Side-chain swaps in a minibinder against FliS

The target was the flagellar protein FliS from Veillonellaceae.

Target sequence: MTGQLQRNRSVSKDTERRKAMNTMYDAVMKMEQLLGVYERLIDDLAGYMKENGIDYTNDDSVHPAIMLYSEAGRIYSRLLRTRKMEDLLRMEGEYNLMNGMVNEMKAGAWANLSGEDVSRKVM

Starting binder: MSNEEAIEMLENSIEDLKERGYLKPEYEEKALKLLEKAKKKPNMYNFLMLLIHISRVREEGDDA

The two are predicted to dock like this:
């Protein structure tokens, strides 16, 4: 009886400590995951621009690859500098969207869609 | 991510900017125009334009 009651209190305290540690661990792991995936995304964009002769130092910022590269870089730099964990879920969603954009661009869909999309939808 | 999921995420991001007090009237007007364009023509380019605007508003608010 006494050992079971002590064990129940100990389990409750231990459960709360493990829950708090798991939450912190999950946030740290998510932060490192996000830093890693943004680094890879930036590298992918740099490679794409190099292969296609796109000058990313062009301040025009109208080319989708340059815009994505600049935005991914801004997000990465802010995450690396501030390490703010409060927005991790939103940042993961933003990564997923940007990664999809990059995949569509590499497949050639953006070059055809931006000009034709406007014409087709007007029609 | 489906077009509906992308739009929902972008809408939630705009609401977050409002809750933080970052969404000045001129920024809100542009965000709503870009959101409506993305809803009418759900494609990656329109999503990117809205995402960039949201990101810049967030940066300005965080730096203020």

All structures and outcomes described here were predicted by computation rather than measured.

Variant 1. The starting binder, as the first parent, received Ser13Glu and Tyr45Arg. Ser13 had grazed target Arg90 and Glu94, and Tyr45 had brushed target Trp110. The predicted affinity was severely compromised. No reliable binding pose emerged, and the two swaps could not be judged separately.

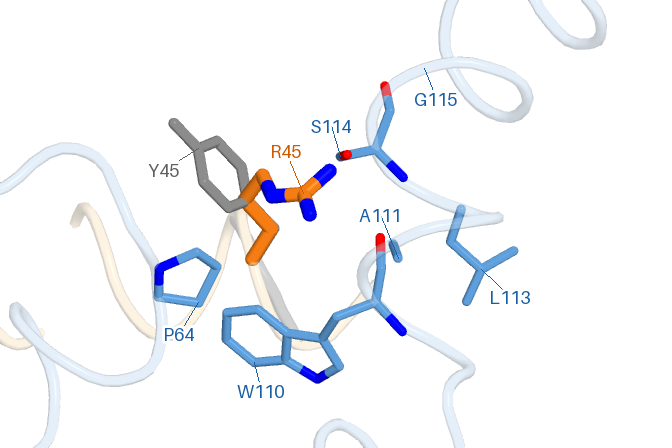
Tyr45Arg overlaid on the parent's pose near Trp110 and Leu113, with the old side chain gray, the new one orange and target residues blue. In every panel, a dashed line is a polar contact in that particular model; the description keeps to bonds found in a majority of the models.

Variant 2. Lys41Leu replaced a binder loop residue that had no lasting contact with the target. Modelled affinity turned out far lower. The complex could not be placed with confidence, and the parent's contacts offered no explanation.

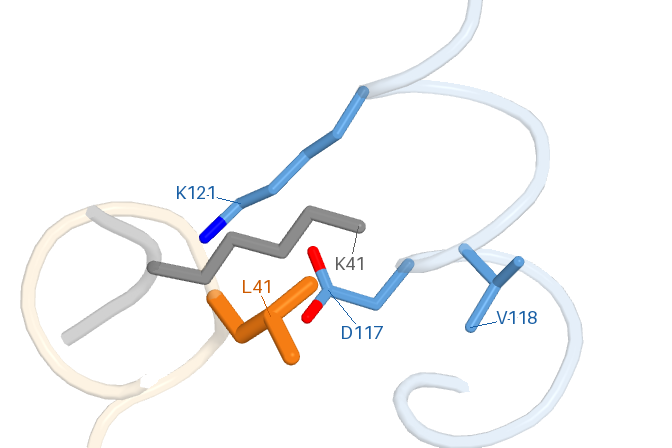
Lys41Leu overlaid on the parent's pose near target Asp117, Val118 and Lys121.

Variant 3. Leu51Arg changed a residue in the binder's third helix that had packed against target Glu94 and Met98. The predicted consequence for complex formation was a loss. The pose became uncertain, perhaps because a long, charged side chain fitted poorly where leucine had met methionine.

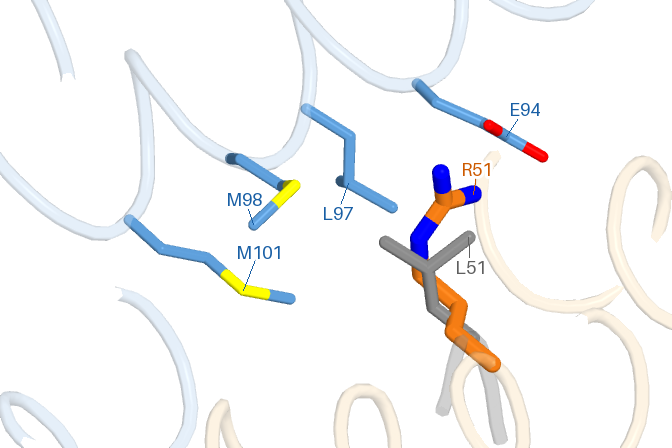
Leu51Arg with target Glu94, Leu97, Met98 and Met101.

Variant 4. Leu48Ala shortened a third-helix side chain that had nestled among target Met67, Leu68, Met101 and Trp110. Expected affinity was compromised. No dependable pose was found, and alanine's single methyl group probably left this hydrophobic patch underfilled.

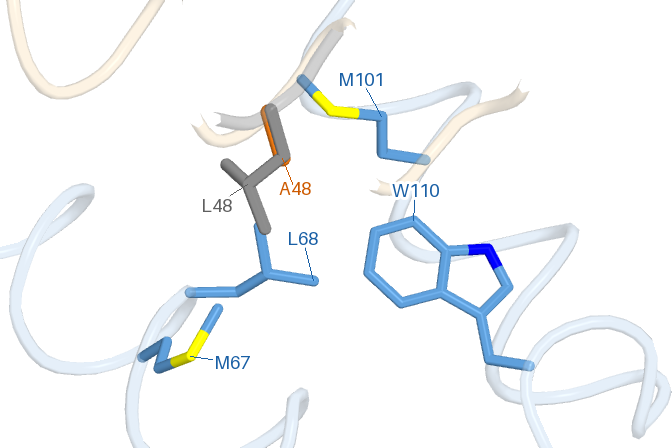
Leu48Ala with target Met67, Leu68, Met101 and Trp110.

Variant 5. Leu48Gln altered the same position, together with Arg56Gln. Binder Arg56 had formed a salt bridge with target Glu71 while lying against the similarly charged target Arg74. Computed affinity came out much lower, with no settled pose. A polar amide in the hydrophobic patch was a plausible cause, although either swap could have contributed.

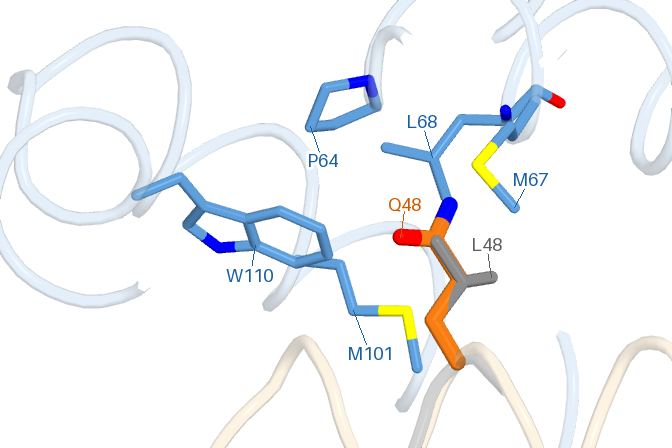
Leu48Gln overlaid on the parent's pose among target Pro64, Met67, Leu68, Met101 and Trp110.

Variant 6. Met44Ser was paired with Leu51Glu. In the third helix, Met44 had rested on target Met101, Glu104 and Trp110, and Leu51 on target Glu94 and Met98. The prediction was a large loss in complex formation, and the binding mode was unresolved. Both swaps removed nonpolar surface, and Glu51 may also have been repelled by target Glu94.

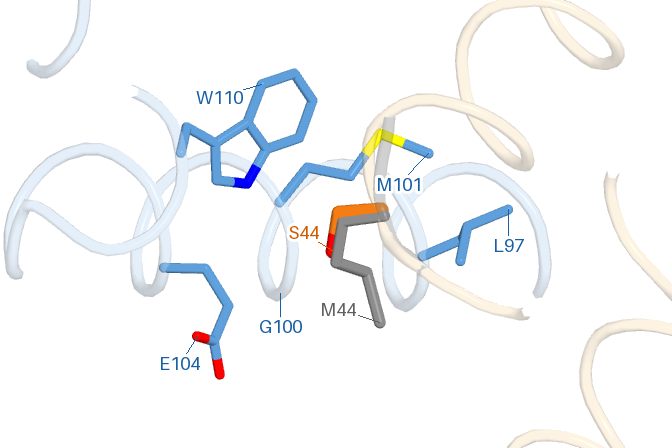
Met44Ser overlaid on the parent's pose near target Met101, Glu104 and Trp110.

Variant 7. Asp16Glu was combined with Lys41Trp. Asp16, in the binder's first helix, had packed and formed a salt bridge with target Arg90, whereas Lys41 had no regular partner. Predicted affinity was weakened, and no trustworthy pose resulted. Glutamate kept the charge but lengthened its reach, and that effect could not be separated from the bulky loop swap. The starting binder remained the parent.

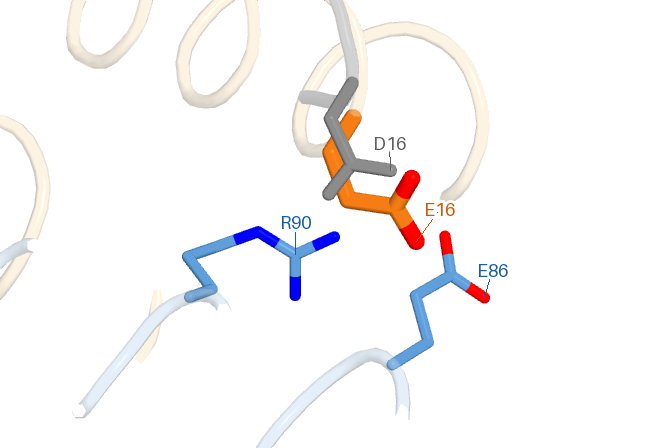
Asp16Glu with target Glu86 and Arg90.

Variant 8. Ile52Val and Arg56Phe were made together in the third helix. Ile52 had leaned on target Met67 and Glu71, and Arg56 had paired with target Glu71 close to Arg74. Modelled affinity turned out higher, and this variant became the parent. Val52 only grazed Glu71, and Phe56 made no persistent target contact. Binder Arg58 gained packing on target Arg78, and binder Glu59 on target Arg74. Less favorably, binder Arg20 lost its salt bridge to target Glu86, and binder Asp16 came near that same acid. Removing a positive charge beside Arg74 may have outweighed these costs, but neither swap was tested alone.

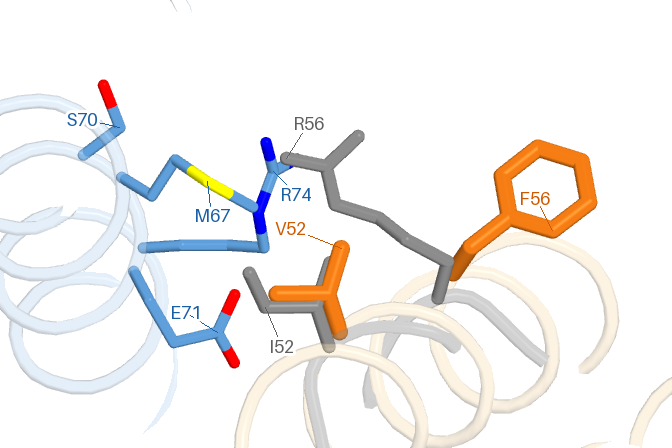
Arg56Phe and Ile52Val with target Met67, Ser70, Glu71 and Arg74.

Variant 9. Met9Phe changed a first-helix residue that had lain across target Gly93, Glu94 and Leu97. The computed effect on complex formation was a gain, and the swap was carried forward. Phe9 kept Gly93 and Glu94 but no longer packed on Leu97, and binder Glu59 lost its packing on target Arg74. Glycine leaves a flat spot on a helix, which may have suited the rigid phenyl ring.

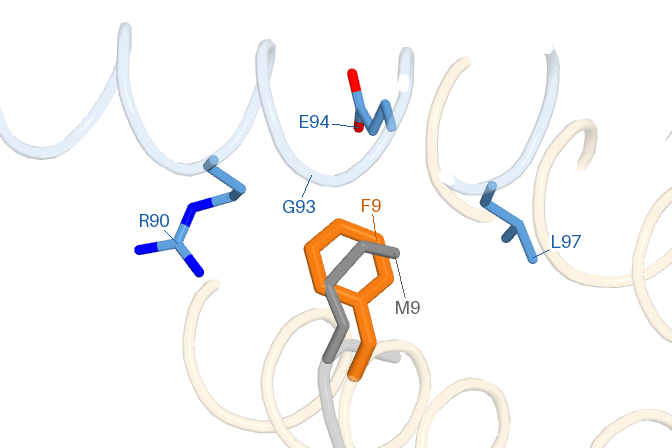
Met9Phe with target Arg90, Gly93, Glu94 and Leu97.

Variant 10. Phe9Trp enlarged the ring that sat on target Gly93 and Glu94. Expected affinity was heavily compromised. Trp9 retained both contacts and also reached target Leu97, so the contacts did not explain the drop. The larger indole may have fitted awkwardly, and Phe9 was kept.

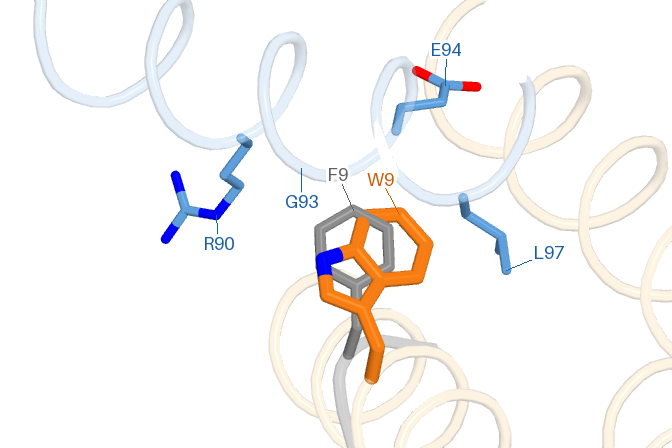
Phe9Trp with target Arg90, Gly93, Glu94 and Leu97.

Variant 11. Leu51Ile put an isomer in place of the leucine that packed on target Glu94 and Met98. Predicted affinity was lower. Ile51 touched target Leu97 instead, and binder Leu48 lost contact with target Met101. Branching nearer the backbone apparently redirected the side chain. Together with the arginine result, this suggested that both shape and nonpolar character mattered here.

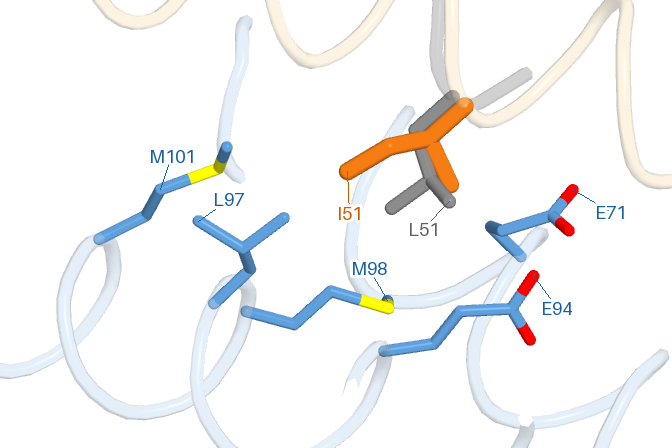
Leu51Ile with target Glu71, Glu94, Leu97, Met98 and Met101.

Variant 12. Ser55Gln lengthened a third-helix residue that had hydrogen-bonded to target Glu71. Complex formation suffered a large predicted loss. The binder shifted, Gln55 found no stable partner, and binder Leu51 came away from target Glu94. Glutamine can also donate hydrogen bonds, but it was probably too long for the space that serine had occupied.

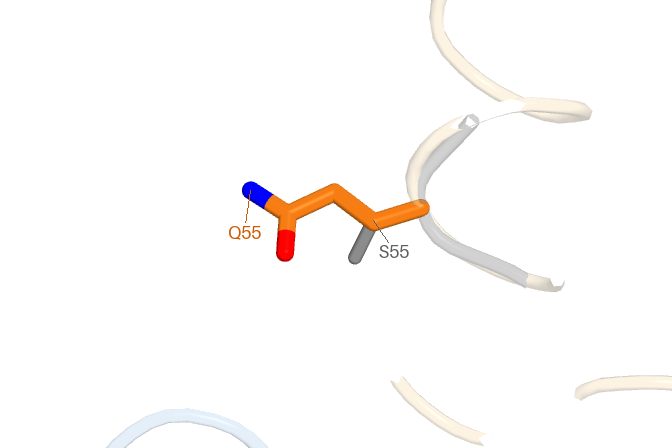
Ser55Gln, with the old binder overlaid on the new pose and no target residue near enough to draw.

Variant 13. Arg20His was accompanied by Lys41Gly. First-helix Arg20 had formed a salt bridge with target Asp87 while sitting near target Arg90, and Lys41 still lacked a steady partner. Computed affinity was greatly impaired, with no credible pose. The shorter, mostly neutral histidine may have given up the ion pair, or glycine may have loosened the loop.

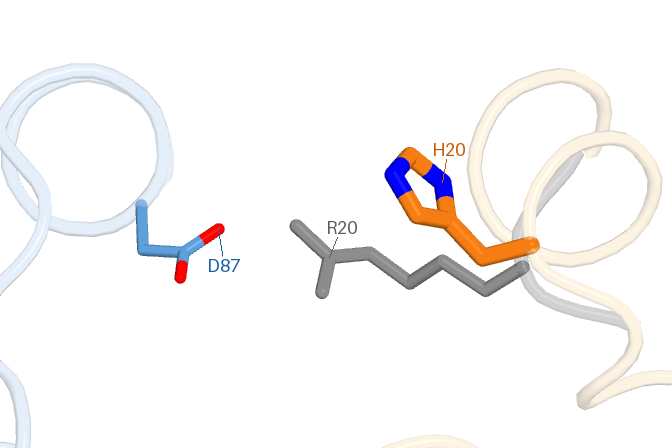
Arg20His overlaid on the parent's pose beside target Asp87.

Variant 14. Met44Ile was joined by Arg58Tyr. In this parent, Met44 touched target Pro64, Met101 and Trp110, while third-helix Arg58 packed on target Arg78 and lay near the positive charges of both Arg78 and Arg90. Modelled affinity ended up far lower. The pose was too uncertain to show whether the branched isoleucine, the bulky tyrosine or both were responsible.

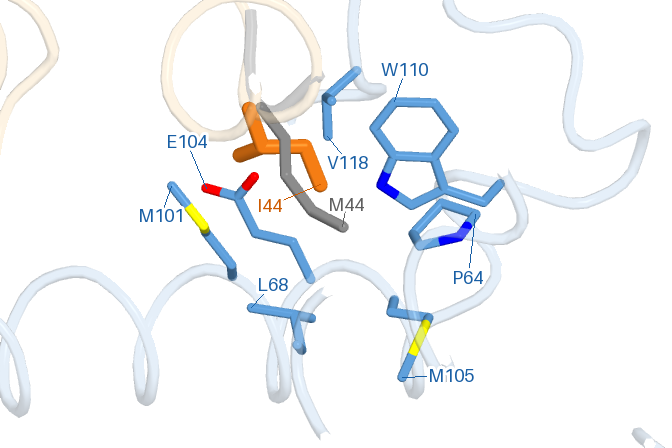
Met44Ile overlaid on the parent's pose near target Pro64, Met101, Glu104 and Trp110.

Variant 15. Met44Asn alone replaced the methionine that contacted target Pro64, Met101 and Trp110. The expected result for complex formation was a gain, giving a new parent. Asn44 still packed on Met101 and Trp110 and added a hydrogen bond to target Glu104, while binder Leu48 picked up target Pro64. The amide seemed to suit this border between nonpolar and acidic residues. Serine and isoleucine had each come with a second swap, so their own effects remained unknown.

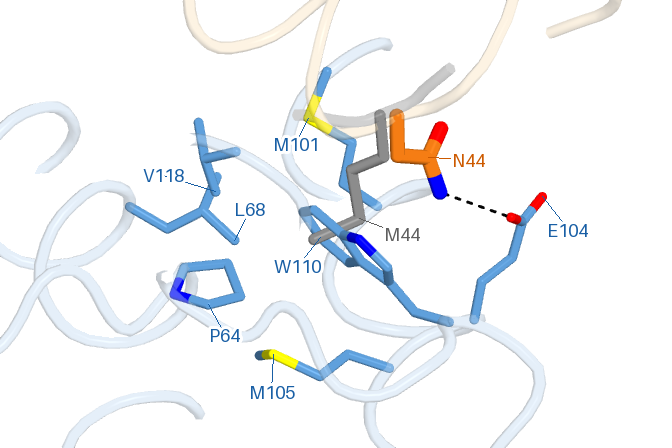
Met44Asn with target Pro64, Met101, Glu104 and Trp110.

Variant 16. Leu48Lys replaced the leucine now surrounded by target Pro64, Met67, Leu68 and Met101. Predicted affinity was badly compromised, and no convincing pose remained. Burying a charge there was probably costly, consistent with the alanine and glutamine variants in pointing to a need for hydrophobic bulk.

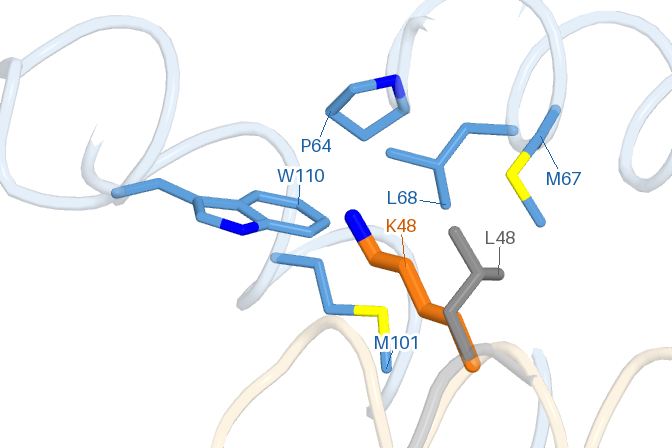
Leu48Lys overlaid on the parent's pose among target Pro64, Met67, Leu68, Met101 and Trp110.

The best design was variant 15, which carried Met9Phe, Met44Asn, Ile52Val and Arg56Phe. Its interface was modelled with confidence, and it was predicted to bind far better than the starting binder.

Final binder: MSNEEAIEFLENSIEDLKERGYLKPEYEEKALKLLEKAKKKPNNYNFLMLLVHISFVREEGDDA

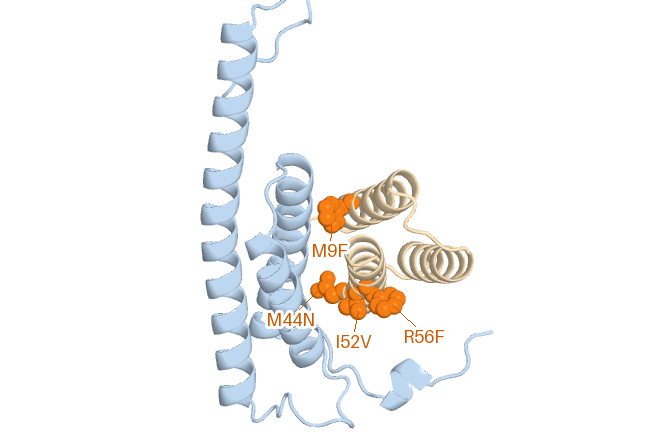
The final complex, with the target pale blue, the binder pale orange and the side chains that differ from the start as orange spheres.

The predictions favored a hydrophobic center, with binder Leu48 on target Pro64, Met67, Leu68 and Met101, and binder Leu51 on target Glu94 and Met98. Beside it, they preferred phenylalanine at binder position 9 over target Gly93, with binder Leu10 on target Leu97. Short polar side chains suited two sites, where binder Asn44 hydrogen-bonded to target Glu104 and binder Ser55 to target Glu71. Salt bridges completed the final interface, joining binder Asp16, Arg20, Arg58 and Glu59 to target Arg90, Asp87, Glu94 and Arg74, respectively, although none was tested alone. Valine at 52 and phenylalanine at 56 were favored as a pair, possibly by easing repulsion from target Arg74.

In the binder, the predictions argued against shrinking or charging position 48, placing arginine or isoleucine at 51, and oversizing 9 or 55. Every variant that replaced loop residue Lys41 also fared worse, so a lack of target contacts did not make a position safe to change.